The target is an S1 motif domain-containing protein from Bacteroidota, with this sequence: MKSYFKYKDENNTECFLELDEELYCERAIYKTKNNLTNTYLTIEHESFFLPEGNLKDSLEFMNYSSKEEFDILWKKSMIRFESNWNKLKMKYKIGEKIKTHILCFYPQGIISNFGEKFNAISNFKACEEKFGKEKMYPNNEMELIISDFDDINKIVQLKTN

The starting nanobody, numbered sequentially along its chain, is: QVQLVESGGGLVQPGGSLRLSCAASGSSVSKFTVGWYRQAPGEQRESVASMTPDGGTNYADSVKGRFTISRDNAKNTVALQMNSLKPEDTAVYYCHAEVNLFPLTLHYWGQGTQVTVSS

In silico complex, binder last:
């Protein structure tokens, strides 16, 4: 079962975290007075990365949150991109080959670039087996196949051939 | 939750000494950059002294050689020894702790203790 935490600085910039059972962060939301972003987005070449590592020793600095609070904010953080997401789904097809560059590695998969505002996710083990361990670093290119469009997270799912 | 409580403030004559103490709870002071800030009426809060987790210290120029920050990890306290006090040292003194928790820096403050240096 996943757990949810939040913390803020003295300027009221807030982070909301979704942690797996081992206390690694899978998704995060960053909230300021005027802006709401998340860790699946790249906006104007700026990516918003997860806290890395096991967060067990960091929980003492955080407050409890809930799945409900997280999901509301996650949806809010994506709402301005709804039109762009729909256009992306009209432009690309399941089964299409895509060249993508690795951005980072999350517990749930490899995050790579996909288009102007959206990213893609693929399975680390499958990509490591196909391309080799030496290729599993940021900025390296992969050629993968679109397997699905994740509407909730507005991220393109990619697989190996 | 992390909490900081100051003590040791008061009225003292110029040239005198005071020792401020800050008791921490909710976490170990060893995890933070700890420090003391002060604020006189109508002024911005300014850093007076700080100590990193590894023991490195920094002092405002106006207090160098007169003030000493120390940390007692066993008692979970931070102290500020203030010697050769001047009227311009009159302020509310705040205990402060900070920790980096990506992507933020978290700050914790005590309630403040008044130091008045007057003849």
């Amino acid at each position: 079962m996943k757990s949810y935490f939040k913390y803020k600085d003295e300027n009221n910039t807030e982070c909301f975290l979704e942690l797996d059972e081992e206390l690694y962060c899978e998704r995060a939301i960053y909230k300021t007075k005027n802006n709401l972003t998340n860790t699946y987005l790249t906006i104007e070449h700026e990516s918003f990365f997860l806290p890395e590592g096991n967060l067990k020793d960091s929980l003492e600095f955080m407050n409890y949150s809930s799945k409900e609070e997280f999901d509301i904010l996650w949806k809010k953080s994506m709402i301005r991109f709804e039109s762009n997401w729909n256009k992306l789904k009209m432009k690309y097809k399941i089964g299409e080959k895509i060249k993508t560059h690795i951005l980072c590695f999350y517990p749930q998969g490899i995050i790579s670039n996909f288009g102007e505002k959206f990213n893609a996710i693929s399975n680390f083990k499958a990509c490591e087996e196909k391309f080799g361990k030496e290729k599993m670093y940021p900025n390296n290119e992969m050629e993968l196949i679109i397997s699905d469009f994740d509407d909730i997270n507005k991220i393109v799912q990619l697989k190996t051939n | 939750q992390v909490q900081l409580v100051e003590s040791g403030g008061g009225l003292v004559q110029p040239g005198g000494s005071l020792r401020l103490s800050c008791a921490a709870s909710g976490s170990s002071v060893s995890k933070f950059t700890v420090g003391w800030y002060r604020q006189a009426p109508g002024e911005q809060r300014e850093s007076v002294a700080s100590m990193t987790p590894d023991g490195g210290t920094n002092y405002a120029d106006s207090v160098k050689g007169r003030f000493t920050i120390s940390r007692d990890n066993a008692k979970n306290t931070v102290a500020l020894q203030m010697n050769s006090l001047k009227p311009e040292d009159t302020a509310v003194y705040y205990c402060h702790a900070e920790v980096n928790l990506f992507p933020l820096t978290l700050h914790y403050w005590g309630q403040g203790t008044q130091v008045t240096v007057s003849s």

Every structure and outcome here is a computed prediction, and nothing has been measured in the lab.

Trial 1 makes the replacements G26→N + S27→D + P103→A in the nanobody, and predicted binding is greatly reduced. In the starting design, our baseline, S27 in CDR1 hydrogen-bonds to target E60, G26 grazes that glutamate, and P103 in CDR3 rests against target C15 and Y30. The variant cannot be placed reliably, but an aspartate may repel E60, and alanine gives up proline's rigidity.

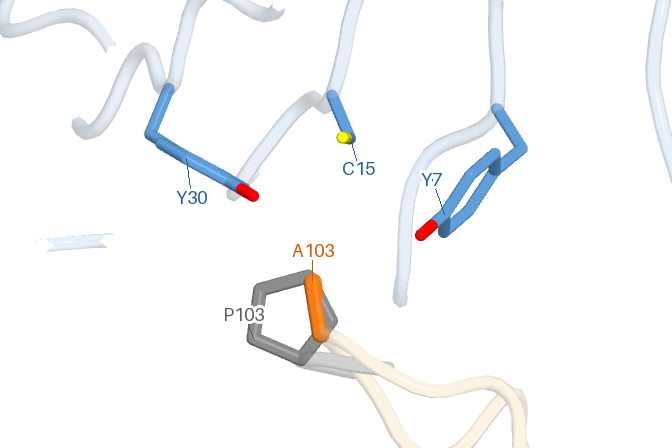
P103→A near target Y7, C15 and Y30, with the old side chain gray, the new one orange and target residues blue. The close-ups each come from a single predicted structure, whose polar contacts are dashed; only those that persist from model to model count as bonds in the text.

Trial 2, L101→Y + F102→A + L104→V, is expected to give a much weaker binder. In the baseline, L101 meets target Y7 and M62, F102 lies against target L50 and P51, and L104 spans target Y7, K8, D9, T13 and C15. No trustworthy complex emerges; trimming positions 102 and 104 plausibly sacrifices hydrophobic contact.

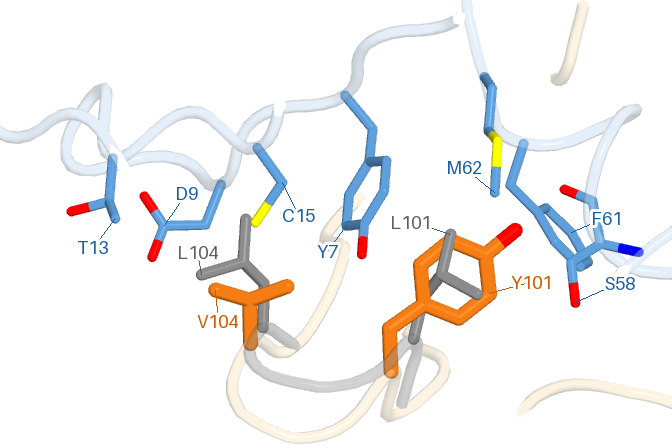
L101→Y and L104→V, overlaid on the baseline pose, near target Y7, T13, C15 and M62.

With S27→K + L101→Y + L104→Q in trial 3, predicted binding is sharply reduced. Lysine could in principle pair with target E60, but glutamine puts a polar amide where leucine covered target Y7 and C15. The variant's placement is uncertain, so neither idea can be checked.

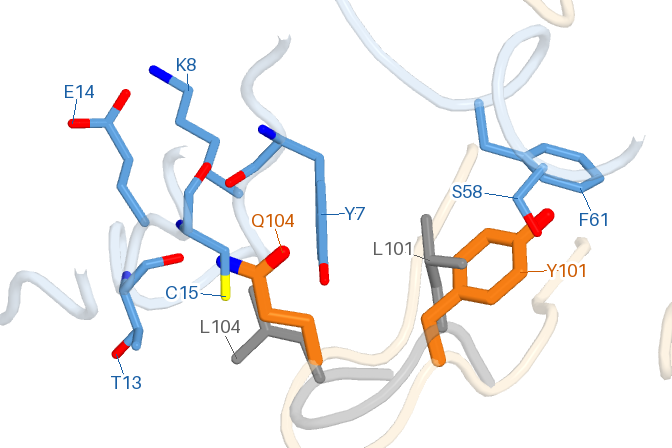
L104→Q and L101→Y, superimposed on the baseline pose, beside target Y7, T13, C15 and F61.

Trial 4 introduces V29→L + P103→F + H107→N, and a far weaker binder is expected. Binder V29 has no stable contact, whereas H107 leans on target E10. Phenylalanine may be awkward in proline's place by target C15 and Y30, though there is no dependable pose to show it.

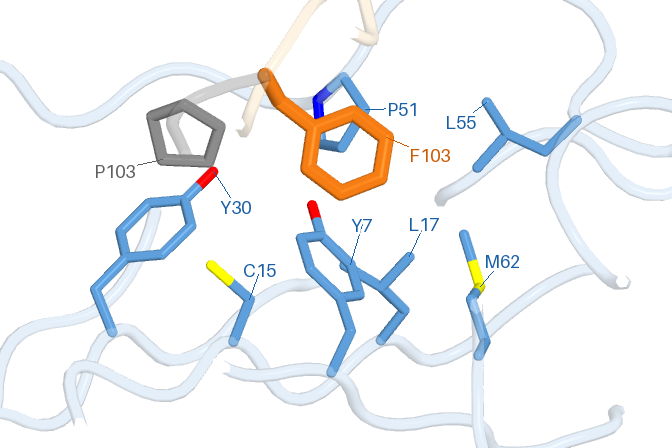
P103→F, laid onto the baseline pose, among target Y7, C15, L17 and Y30.

In trial 5, S27→R + K31→R + F102→W greatly reduces predicted binding. The arginines alter both the S27 hydrogen bond and the K31 salt bridge to target E60. Their charge suits a glutamate, but their shape may not. With the complex poorly defined, the tryptophan cannot be judged separately.

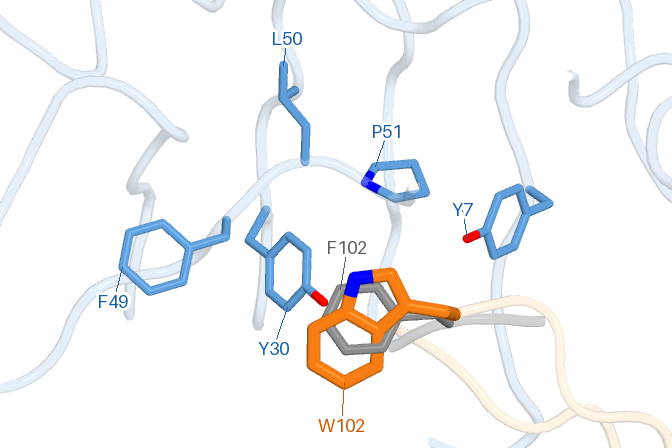
F102→W with target Y7, Y30, F49, L50 and P51.

In trial 6, L101→M + F102→W + P103→M improves predicted binding. M101 keeps leucine's contacts with target Y7 and M62 and adds S58 and F61. W102 retains the backbone hydrogen bond to target Y7, settles among C15, L17, A28, I29, T39 and P51, and hydrogen-bonds to the backbone of target F49, presumably through the indole NH that phenylalanine lacks. M103 touches target Y30 and F48, where proline touched C15 and Y30.

Together these gains seem to outweigh the loss of binder H107 and W109 contacts with target E10. Since W102 also appears in trial 5, it is no guarantee by itself. All three replacements enter the baseline.

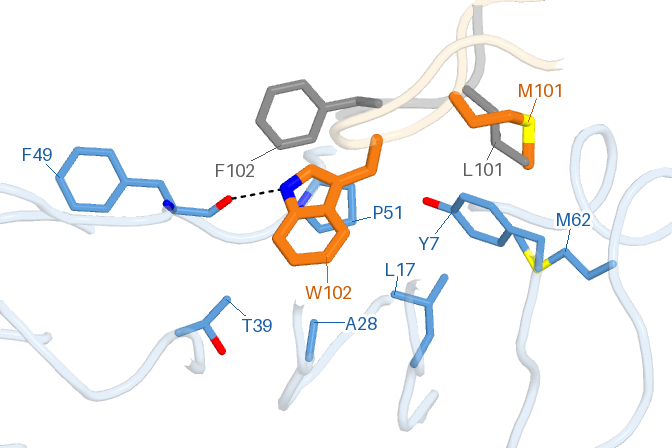
F102→W and L101→M amid target Y7, L17, A28, T39, F49, P51 and M62.

Trial 7, S27→G + L104→F + Y108→F, is expected to be a weaker binder than this new baseline. G27 loses the hydrogen bond to target E60, although the backbone of binder S28 picks one up. F104 extends leucine's footprint to target E14 and Y30, while W102 loses target I29 and position 108 loses its faint touch on target F61. A broader footprint evidently need not mean a better fit.

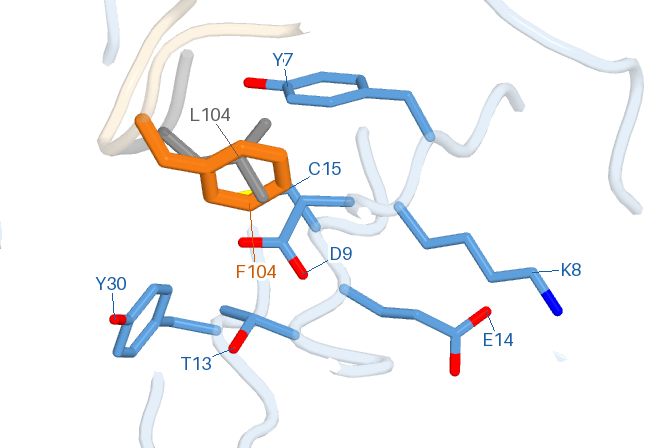
L104→F beside target Y7, D9, T13, E14, C15 and Y30.

For trial 8, M101→W + L104→F + L106→M, predicted binding is much reduced. W101 reaches target L17, P51 and L55 and hydrogen-bonds to S58, and M106 lies against target Y7 and F61. However, position 101 leaves target Y7, W102 loses its backbone hydrogen bond to that residue, and F104 misses target K8. The added bulk may push the loop out of register.

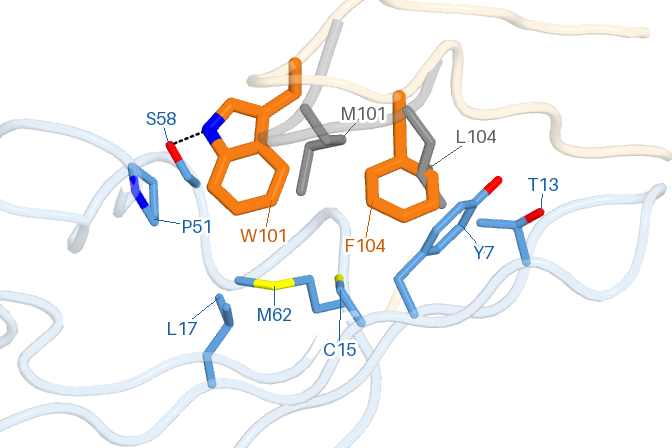
M101→W and L104→F with target Y7, C15, L17, P51 and S58.

Trial 9 combines G56→R + M101→L + W102→F and is expected to yield a much weaker binder. Position 56 in CDR2 makes no lasting contact either way. L101 gives up target S58 and M62 and takes over the backbone hydrogen bond to Y7. F102 touches target Y7, P51 and L55, forfeiting the F49 bond and most of tryptophan's pocket. This suggests that M101 and W102, as a pair, matter to the gain in trial 6.

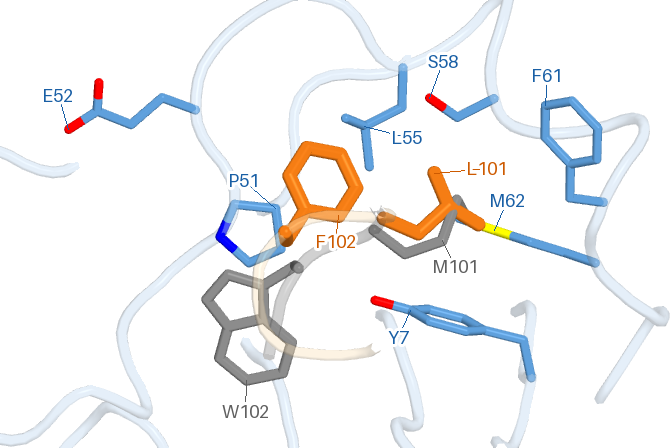
W102→F and M101→L near target Y7, P51, L55, S58 and F61.

F32→I + V99→G + L104→I, in trial 10, leaves predicted binding greatly reduced. Binder F32 and V99 both press against target F61 in the baseline. The variant has no reliable pose, but glycine would remove part of that cover and loosen CDR3, and a β-branched residue at 104 may fit poorly on the target's strands.

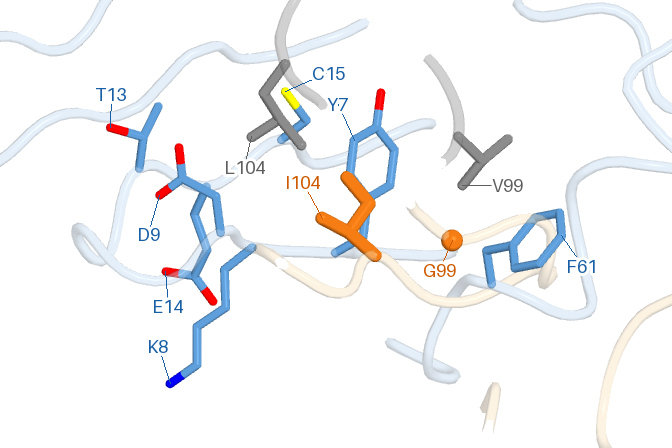
L104→I and V99→G, overlaid on the baseline pose, with target Y7, T13, C15 and F61.

Trial 11 makes S27→R + W102→F + Y108→W, and the expected result is a far weaker binder. Phenylalanine cannot supply the side-chain hydrogen bond to target F49, and the serine that bonds to target E60 is gone. Binder Y108 only brushes target F61, and the model is too uncertain to say what tryptophan does there.

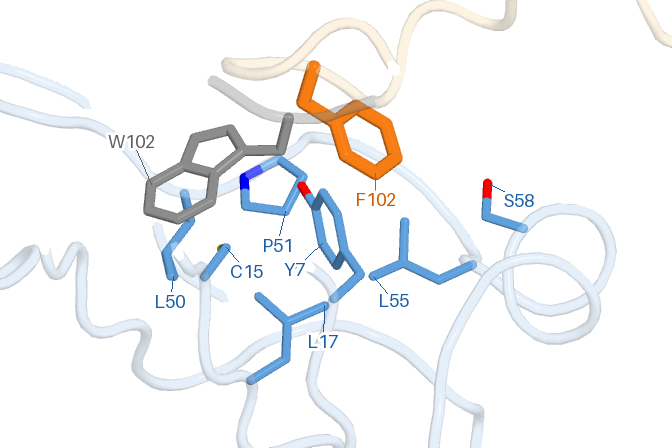
W102→F among target Y7, C15, L17, L50 and P51.

Trial 12 makes F32→L + E98→S + L104→M, and the expected result is a stronger binder. L32 stays against target F61, which gains contact with binder S27 and loses it with K31. M104 keeps target Y7, K8, D9 and T13 and trades C15 for E14; its flexible chain may follow the strands more easily. Position 98 has no steady contact before or after, though removing a negative charge could help against a site rich in acidic residues. The contacts do not single out a cause, and all three replacements are carried forward.

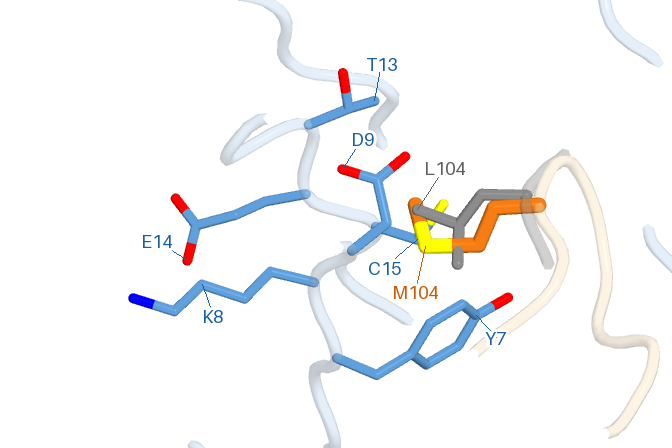
L104→M alongside target Y7, K8, D9, T13, E14 and C15.

With V99→L + M101→W + T105→F in trial 13, predicted binding falls far below the updated baseline. All three enlarge side chains: V99 and M101 sit against target F61, and T105 skims target D9. Crowding is plausible, and would agree with W101 in trial 8, but no reliable complex confirms it.

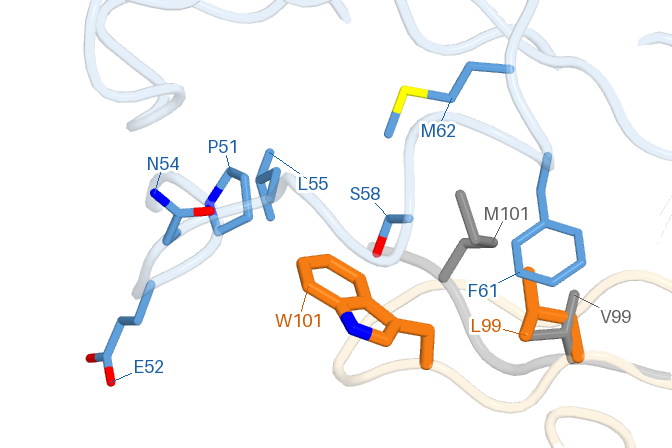
M101→W and V99→L, superimposed on the baseline pose, near target P51, L55, S58, F61 and M62.

Trial 14, W102→R + T105→D + L106→F, sharply reduces predicted binding. The pose shifts, and R102 abandons tryptophan's largely nonpolar pocket for a hydrogen bond to the backbone of target N54. D105 lies close to the like charge of target E10. Position 106 moves from target D9 to Y7, F61 and M62, while binder M101 loses target Y7 and S58. Both new charges look ill matched to their surroundings.

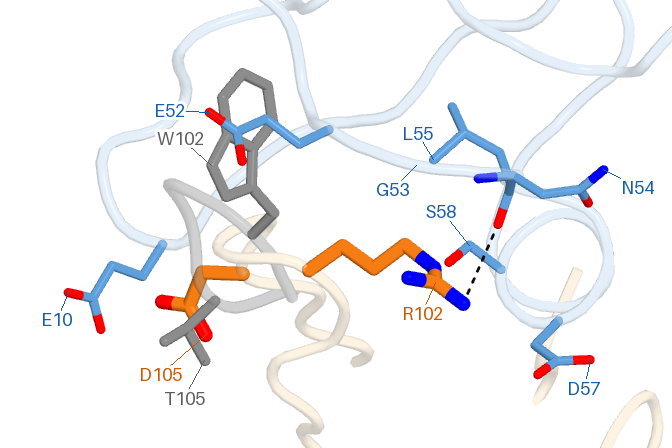
W102→R and T105→D, with the old binder laid onto the new pose, near target E10, E52, N54 and L55.

In trial 15, V99→I + L106→M + H107→Y is expected to make a much weaker binder. I99 still contacts target F61, M106 exchanges target D9 for Y7 and K8, and Y107 loses histidine's marginal contact with target E10. These modest changes do not explain so large a drop.

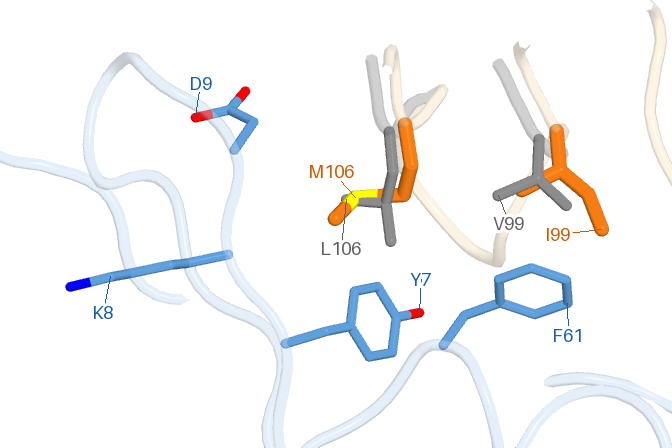
L106→M and V99→I with target Y7, K8, D9 and F61.

Trial 16 brings S27→P + M104→V + L106→E, and predicted binding is greatly reduced. Proline has no hydroxyl to offer target E60, valine lacks methionine's reach across the target's strands, and glutamate would put an acid beside target D9. These are inferences from the baseline, since the variant cannot be positioned with confidence.

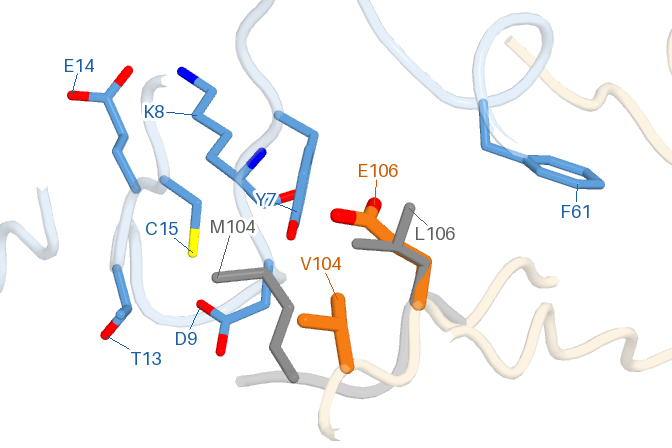
M104→V and L106→E, laid onto the baseline pose, beside target Y7, K8, D9, T13 and E14.

From S27→T + L32→F + T105→V in trial 17, a far weaker binder is expected. In the baseline, S27 and L32 both adjoin target F61, and T105 is peripheral, near target D9. Threonine keeps a hydroxyl, and F32 is accommodated in earlier designs, so with no dependable pose the size of the loss remains unexplained.

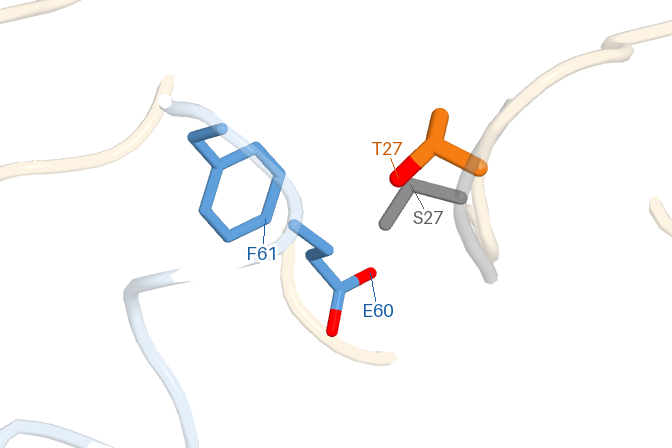
S27→T, overlaid on the baseline pose, next to target E60 and F61.

The best design overall comes from trial 12 and is expected to be a much stronger binder than the start, with a confidently modelled interface. It carries F32→L + E98→S + L101→M + F102→W + P103→M + L104→M, and its sequence is: QVQLVESGGGLVQPGGSLRLSCAASGSSVSKLTVGWYRQAPGEQRESVASMTPDGGTNYADSVKGRFTISRDNAKNTVALQMNSLKPEDTAVYYCHASVNMWMMTLHYWGQGTQVTVSS

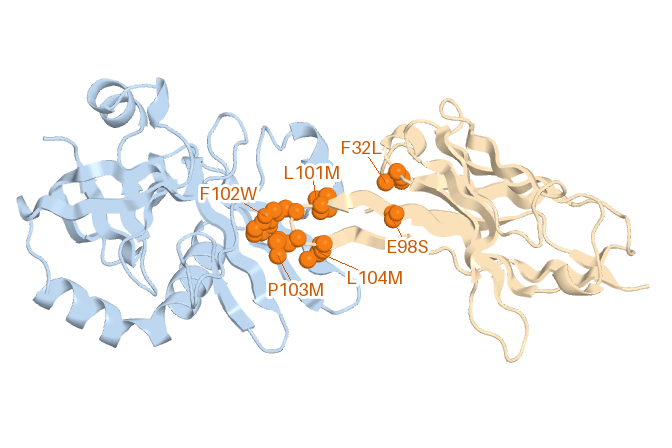
The whole final complex, with the target pale blue, the binder pale orange and side chains that differ from the start as orange spheres.

Against this target, the predictions favor a hydrophobic CDR3 stretch at positions 101 to 104, with one large aromatic among flexible neighbors. Tryptophan at 102 fills the pocket lined by target C15, L17, A28, T39 and P51 and hydrogen-bonds to Y7 and the F49 backbone. Methionine suits 101, between target Y7 and the S58 to M62 stretch; 103, against target Y30 and F48; and 104, across target Y7 to D9, T13 and E14. Binder V2, L32 and V99 give target F61 an aliphatic cover, while S27 and K31 offer target E60 a small hydrogen-bond donor and a positive charge.

The predictions disfavor designs with aromatics at 101 or 104, β-branched or polar residues at 104, smaller or charged residues at 102, acids near target D9, E10 or E60, or replacements of binder S27 or V99. Because the replacements always come in groups, each of these preferences is an inference from combinations.